# Substitutions in a minibinder against a gamma-2-syntrophin-like protein

A histidine stands among the mostly nonpolar side chains of one helix in the target, a gamma-2-syntrophin-like protein from Euteleostomi, here possibly a single domain. This helix and a neighbouring strand edge form the site for a 73-residue minibinder.

Target sequence: MCSWQGEMLCFTVDFALGFTCFDSKTKNVLWRFKFSQLKGSSDDGKTRVKLLFQNLDTKQIETKELEFQDLTVVLHCIHSFIAAKVASVDPVFIDSQSIARKHTYSH

Starting binder: QPYFFNFFYFILKIIIRLLLRRGGSKEKEKLEEFIEELDENGSSGEEMIEYLRKMSNSSSIARIILKFWEQLE

This is the structural model for those sequences.
């Protein structure tokens, strides 16, 4: 888990929980999204980033704007966790879909 | 100027790299050309999935990528 504490907000990235933003004072969760819900991001190359999450119920994009002292570290952490999540997909399932042994694809 | 990051494209590149660990050099070259084609078109995540679906009837690699992608969603 990576965590960044601000004066008003705390932002965490966790392998199991995904992205969480909570109020620094009350510790109440303000929003939480899984890694699969992150569809895009936009940043200024300095401190500001917009994270575009798809709401699972409404299917609409919710944009969350955050500011960090070291944005590069934050983005690297996000990319590393997503890479780890993708790498955790079972490669046995992928091998079972191989064409080399099953020329004709079947259900 | 703002920097944009498409997480579908990032994930797709990782999936392809994982698949290439099992393939030969010719398959790797074709997949890398496929990624470049997608990147050059400036496609959204939905457009990239639609392209893969169109290719799935003629490309076993496209079918495998789509199956892998479905496990993430």
């Amino acid at each position: 888990m990576c965590s960044w504490q601000g004066e008003m907000l705390c932002f965490t990235v966790d392998f199991a929980l995904g992205f969480t933003c909570f109020d620094s004072k009350t510790k109440n969760v303000l929003w939480r999204f899984k890694f699969s819900q992150l569809k895009g991001s936009s940043d200024d190359g300095k401190t500001r980033v917009k994270l575009l999450f798809q709401n699972l119920d409404t299917k609409q994009i919710e944009t969350k704007e955050l500011e960090f002292q070291d944005l590069t570290v934050v983005l690297h952490c996000i990319h590393s966790f997503i890479a780890a999540k993708v790498a955790s997909v079972d490669p046995v399932f992928i091998d079972s879909q191989s064409i080399a042994r099953k020329h004709t694809y079947s259900h | 100027q703002p920097y944009f990051f498409n997480f579908f494209y990032f994930i797709l590149k990782i999936i392809i790299r994982l698949l290439l660990r099992r393939g030969g050099s010719k398959e790797k070259e074709k997949l890398e050309e496929f990624i470049e084609e997608l990147d050059e078109n400036g496609s959204s995540g939905e457009e990239m999935i639609e392209y893969l679906r169109k290719m799935s009837n003629s490309s076993s690699i496209a079918r495998i990528i789509l199956k892998f992608w479905e496990q993430l969603e």

Nothing here was measured, and all structures and effects on binding are computational predictions.

Initially, the binder's short strand pairs with target Ser41 and Asp43. Its first helix lies against the histidine, His79, and nearby Ile82 and Val86, while its fourth helix reaches target Val86, Val89 and Phe93. Each design alters the binder and is compared with the baseline, the best sequence up to that point.

## 1. Gln1 to Ser, Phe7 to Val, Arg22 to Tyr, Ile64 to Ala

Together these substitutions are predicted to be neutral, and the baseline stands. Val7, in the first helix, keeps the backbone hydrogen bond to target Lys39 and still touches Leu38 and Ile82, but falls short of Gly40, Ser41, Ile78 and His79. Tyr22 gives up a salt bridge to target Asp95, and positions 1 and 64 had only marginal contacts to lose. Binder Phe5 now reaches target Ile82, which may offset the losses.

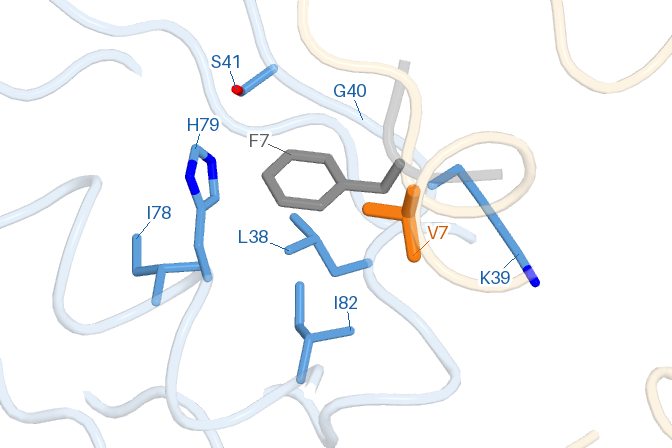
Phe7 to Val near target Leu38, Lys39, His79 and Ile82, with the old side chain gray, the new one orange and target residues blue. Here and below, any dashes link polar atoms that lie close in one sampled model; only those that persist from model to model count as bonds in the text.

## 2. Phe4 to Gly, Ile14 to Trp

Predicted affinity falls, and the pair is discarded. In the baseline, Phe4 on the strand rests against target Ser42, and Ile14 in the first helix meets target Ala83 and Val86. The variant cannot be placed reliably. Glycine may loosen the strand, or tryptophan may crowd the target helix.

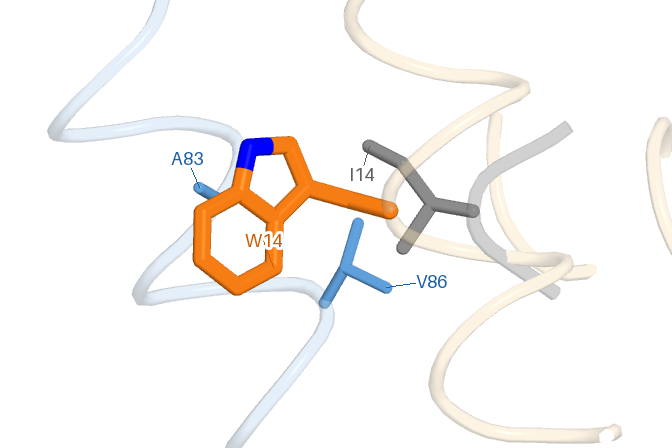
Ile14 to Trp, with target Ala83 and Val86.

## 3. Arg22 to Tyr, Lys67 to Asn

This design is expected to reduce affinity and is not kept. It removes the charge that pairs with target Asp95 and shortens a fourth-helix side chain that lies against target Phe93. The new contacts are uncertain. Tyr22 was tolerated in design 1, which casts suspicion on Asn67, although the accompanying substitutions differ.

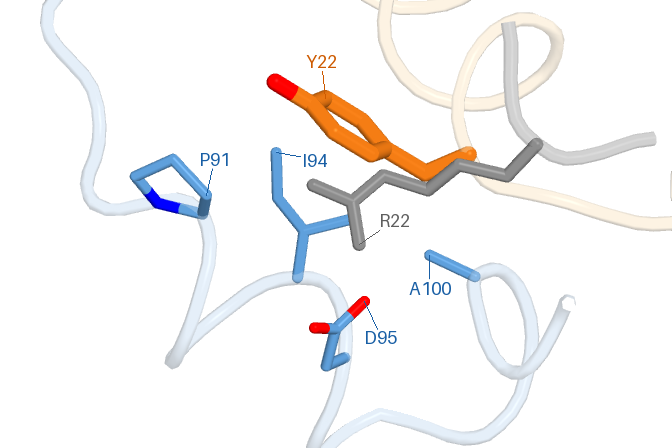
Arg22 to Tyr, with target Pro91, Ile94, Asp95 and Ala100.

## 4. Arg22 to Trp

On its own, this substitution is predicted to be deleterious, so the baseline is unchanged. Tryptophan cannot form the salt bridge to target Asp95, but neither could the tyrosine in design 1. The bulky indole may be the greater problem, though no dependable pose is available to show it.

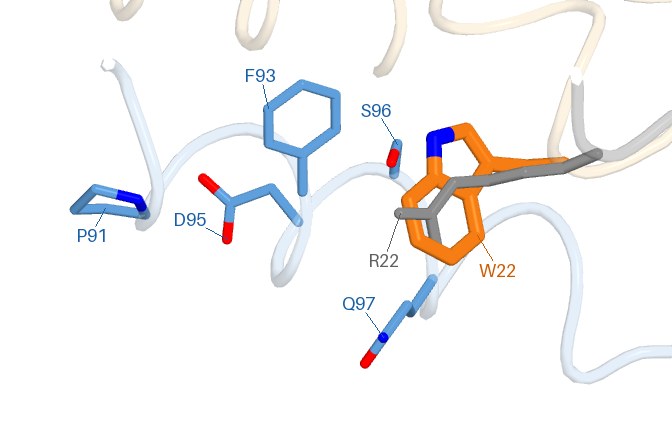
Arg22 to Trp, with target Pro91, Phe93, Asp95 and Gln97.

## 5. Phe7 to Val, Ile14 to Leu

Predicted affinity rises, and this design becomes the baseline. Val7 again keeps the backbone bond to target Lys39 with a smaller footprint than phenylalanine. Leu14 touches the same target residues as isoleucine, Ala83 and Val86. The binder shifts, however, and its Arg22 now lies against target Ile99. Leucine suits helices better than isoleucine and may help the binder settle, but neither substitution is tested alone.

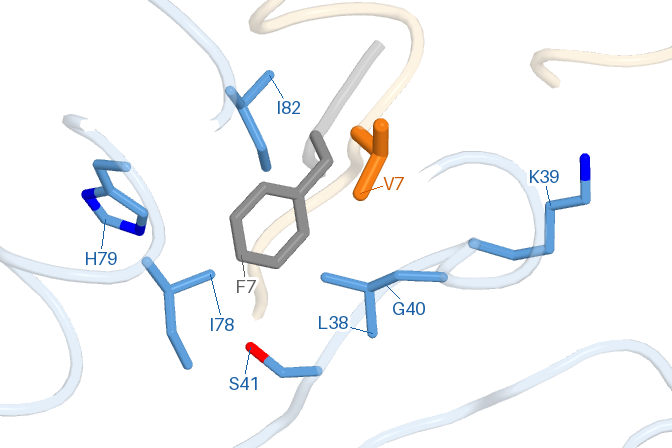
Phe7 to Val, with target Leu38, Lys39, Ile78, His79 and Ile82.

## 6. Val7 to Ser, Leu72 to Tyr

The pair is expected to reduce affinity sharply and is dropped. Val7 sits against target Leu38, Lys39 and Ile82, while Leu72 in the fourth helix meets target Lys85 and Val86. The variant's position is unresolved. Serine offers little nonpolar surface and tyrosine adds bulk and a hydroxyl, so either could disturb the hydrophobic packing.

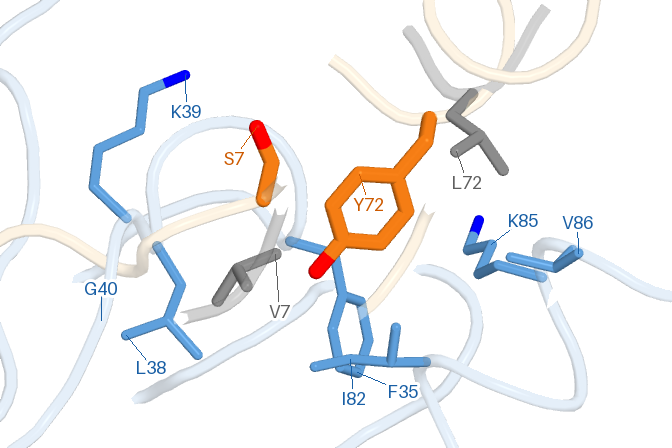
Leu72 to Tyr and Val7 to Ser, overlaid on the baseline pose, with target Phe35, Leu38, Ile82, Lys85 and Val86.

## 7. Pro2 to His, Phe5 to Gln

Predicted affinity falls steeply, and neither substitution is retained. Pro2, in the opening loop, only grazes target Asp43. Phe5 bonds through its backbone to target Ser41 and lays its ring against His79 and Ile82. Polar glutamine may cover that patch poorly, but without a trustworthy pose the loss of proline is just as plausible a cause.

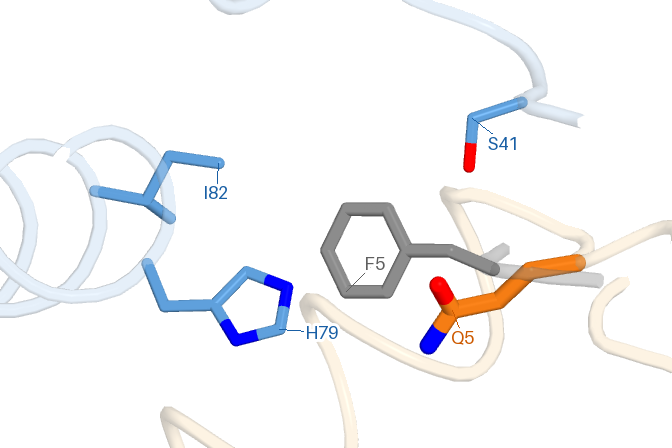
Phe5 to Gln, with target Ser41, His79 and Ile82.

## 8. Arg22 to Met

Predicted affinity is essentially unchanged, and the baseline keeps arginine. The contact with target Ile99 gives way to glancing ones with Pro91 and Asp95. Elsewhere, binder Phe68 picks up target Ile94 and binder Gln71 picks up target Phe93. A positive charge at position 22 thus appears dispensable in this pose.

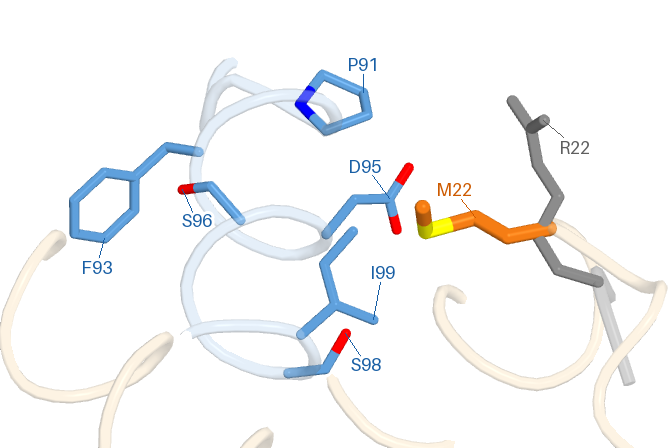
Arg22 to Met, with target Pro91, Asp95 and Ile99.

## 9. Phe5 to Tyr, Leu14 to Glu

These substitutions are predicted to be deleterious and are set aside. Both add polarity against the target helix, a hydroxyl near His79 and Ile82 and a carboxylate near Ala83 and Val86. Burying that charge would probably be costly, but the modelled complex is too uncertain to apportion the effect.

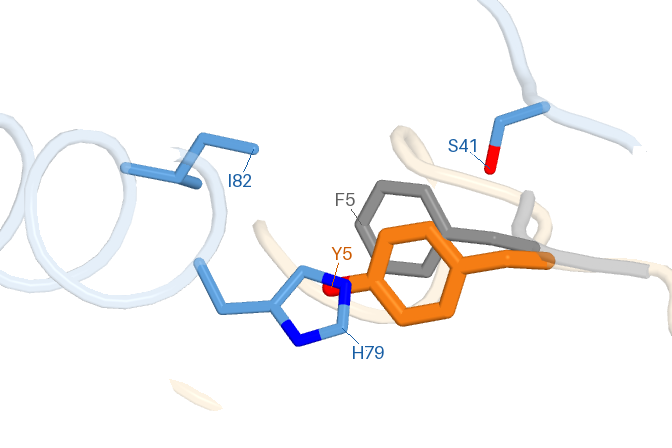
Phe5 to Tyr, with target Ser41, His79 and Ile82.

## 10. Leu14 to Ser, Lys67 to Ala

Predicted affinity declines, leaving the baseline in place, and the variant has no well-defined pose. Lys67 makes no persistent target contact in this baseline, whereas Leu14 covers target Ala83 and Val86. Losing that cover to a small polar side chain is the likelier explanation.

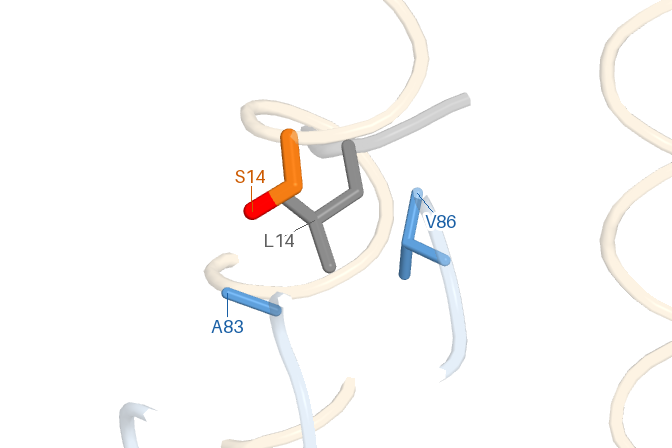
Leu14 to Ser, with target Ala83 and Val86.

## 11. Val7 to Lys, Arg22 to Tyr, Phe68 to His, Gln71 to Arg

This combination is expected to reduce affinity greatly and is rejected. No reliable placement emerges. Lysine brings a charge to the position facing target Leu38, Lys39 and Ile82, and histidine replaces a nonpolar ring lying against target Val86, Val89 and Val92. Both seem poor matches, though the substitutions facing target Ile99 (position 22) and Val89 (position 71) may also contribute.

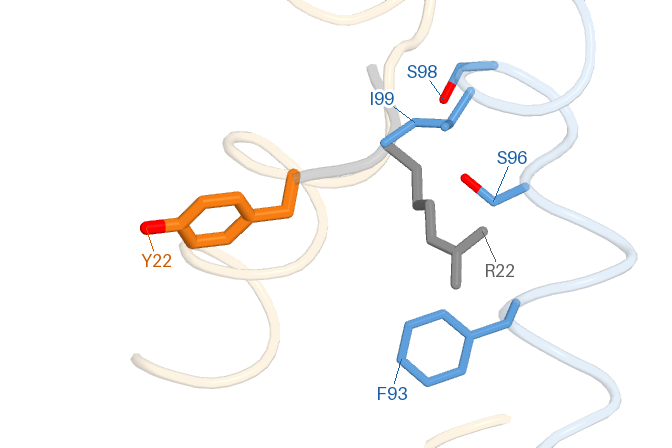
Arg22 to Tyr, overlaid on the baseline pose, with target Phe93, Ser96, Ser98 and Ile99.

## 12. Tyr3 to Arg, Glu73 to Tyr

The pair is predicted to be neutral and is not adopted. Arg3 preserves the strand's backbone bond to target Asp43 and adds a salt bridge to it, but loses tyrosine's contacts with target Asp44 and Gly45. Terminal Tyr73 settles against target Ser36. As the pose shifts, binder Phe68 gains target Ile94 and binder Arg22 leaves target Ile99. The gains and losses may simply cancel.

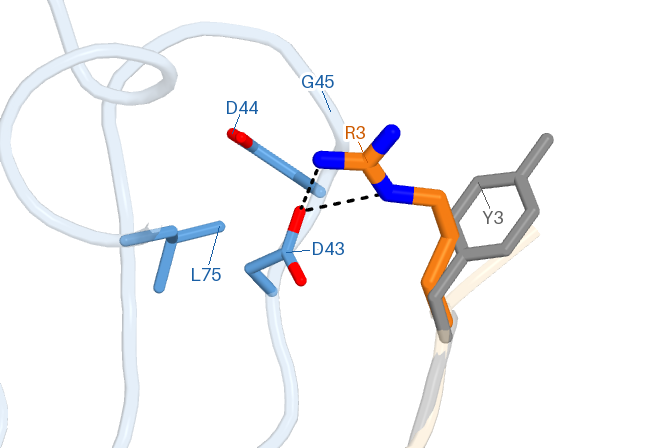
Tyr3 to Arg, with target Asp43, Asp44, Gly45 and Leu75.

## 13. Glu73 to Gln

This substitution is expected to enhance affinity and is carried into a new baseline. Glutamate barely reaches target Ser36, whereas Gln73 makes a backbone hydrogen bond to it. Binder Phe68 again gains target Ile94, and binder Arg22 loses target Ile99. Because the new bond involves the backbone, the amide may act indirectly, by letting the chain end sit more favorably.

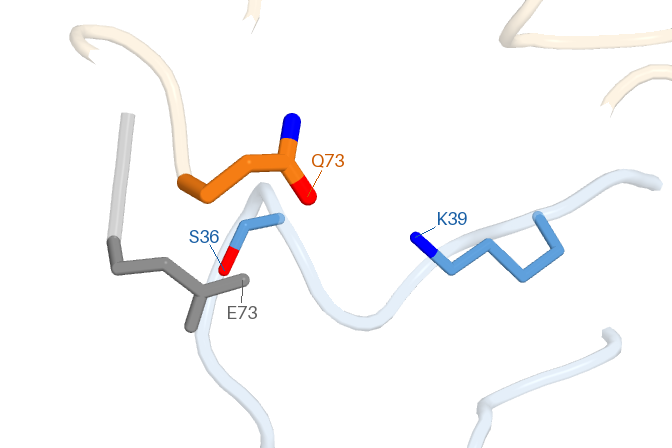
Glu73 to Gln, with target Ser36 and Lys39.

## 14. Pro2 to Thr

Predicted affinity drops sharply, so proline stays. Its faint contact with target Asp43 does not explain so large an effect, and the variant cannot be positioned with confidence. Proline may restrain the backbone just ahead of the pairing strand. If so, losing it could also account for design 7.

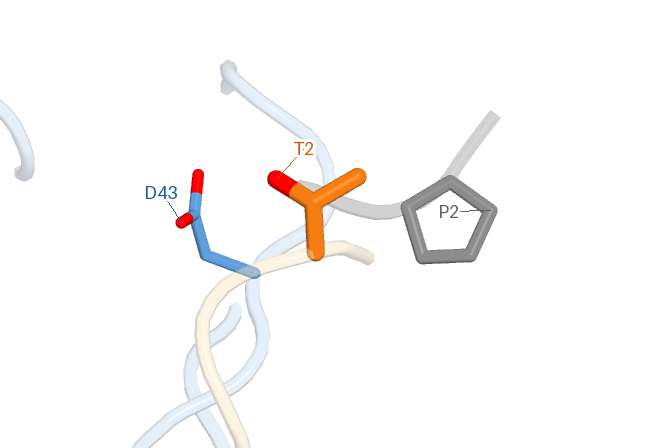
Pro2 to Thr, overlaid on the baseline pose, with target Asp43.

## 15. Phe5 to Met, Phe10 to Tyr, Gly45 to Glu, Phe68 to Met

This set is predicted to be strongly beneficial and becomes the baseline. Met5 preserves the backbone bond to target Ser41 and the packing against His79 and Ile82. Tyr10, in the first helix, keeps those same side-chain neighbours and adds a hydrogen bond to the His79 backbone.

In the binder's third helix, Glu45 forms a salt bridge with target Lys39 where glycine had no lasting contact. Met68 retains target Val89 but releases Val86 and Ile94, and binder Leu14 extends to target Ile82. The new polar links are plausible sources of the gain, but no substitution can be credited individually.

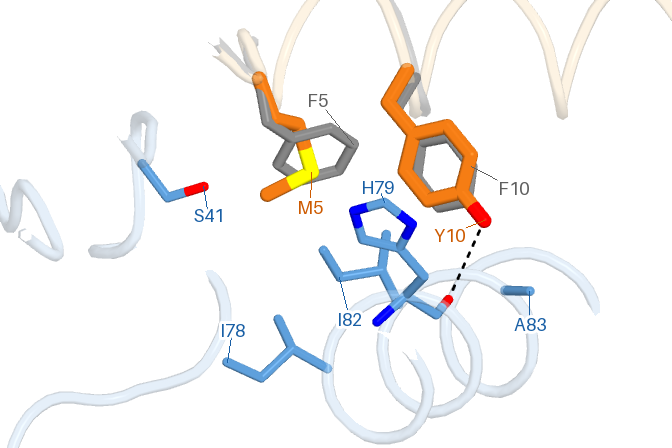
Phe5 to Met and Phe10 to Tyr, with target Ser41, Ile78, His79, Ile82 and Ala83.

## 16. Pro2 to Trp, Leu14 to Phe, Glu45 to Tyr, Lys67 to Arg

Predicted affinity falls markedly, and the baseline is retained. Trp2 spreads from target Asp44 onto Ser42, Asp43 and Lys50, and Arg67 gains contact with target Phe93 and a hydrogen bond to Gln97. However, Tyr45 touches target Lys39 without a salt bridge, Phe14 trades target Ile82 for Ala87, and in the shifted pose binder Met5 leaves target His79. The added peripheral contacts apparently cannot make up for these losses or for the missing proline.

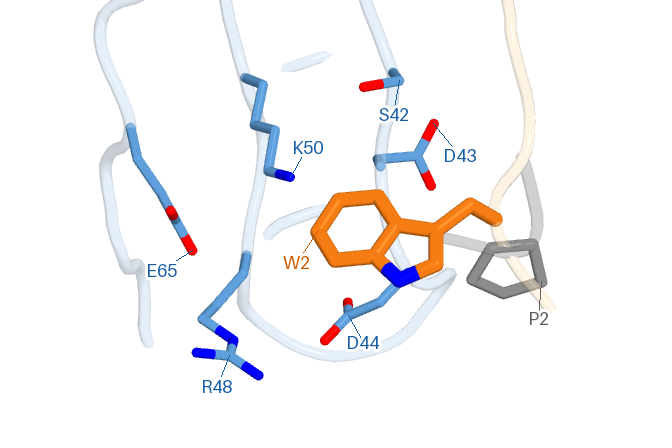
Pro2 to Trp, with target Ser42, Asp43, Asp44 and Lys50.

## The final binder

Design 15 is the best overall, with a confidently modelled interface and a predicted affinity far above that of the start. It carries Met5, Val7, Tyr10, Leu14, Glu45, Met68 and Gln73.

Final binder: QPYFMNVFYYILKLIIRLLLRRGGSKEKEKLEEFIEELDENGSSEEEMIEYLRKMSNSSSIARIILKMWEQLQ

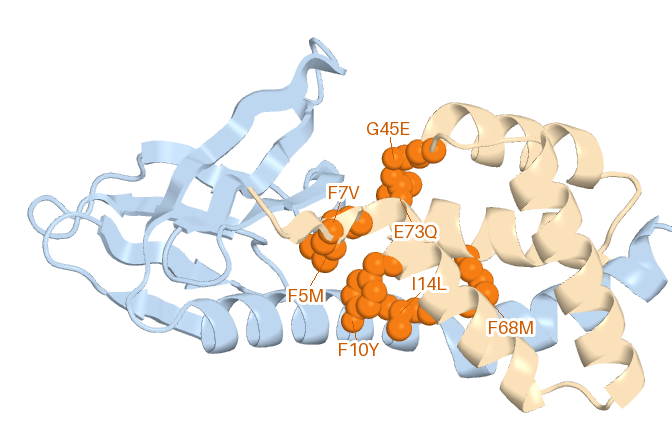
The final complex, with the target pale blue, the binder pale orange and the side chains that differ from the start as orange spheres.

## What the predictions favor

The favored binder pairs its backbone with the target's strand edge, through positions 3, 5 and 7 to target Asp43, Ser41 and Lys39, with proline at position 2. It covers target Ile82, Ala83, Val86 and Val89 with medium-sized nonpolar side chains: Met5, Val7, Ile11, Leu14, Met68 and Leu72. Around this core, the predictions favor Tyr10 bonding to the target His79 backbone, an acidic residue at binder position 45 facing target Lys39, and Gln73 beside target Ser36. Of these preferences, only Pro2 and Gln73 are supported by single substitutions.

The predictions argue against replacing Pro2 and against tryptophan at position 22. With less certainty, since these were tested only in combination, they also disfavor polar or charged residues at positions 5, 7 and 14, and aromatic ones at 14 and 72.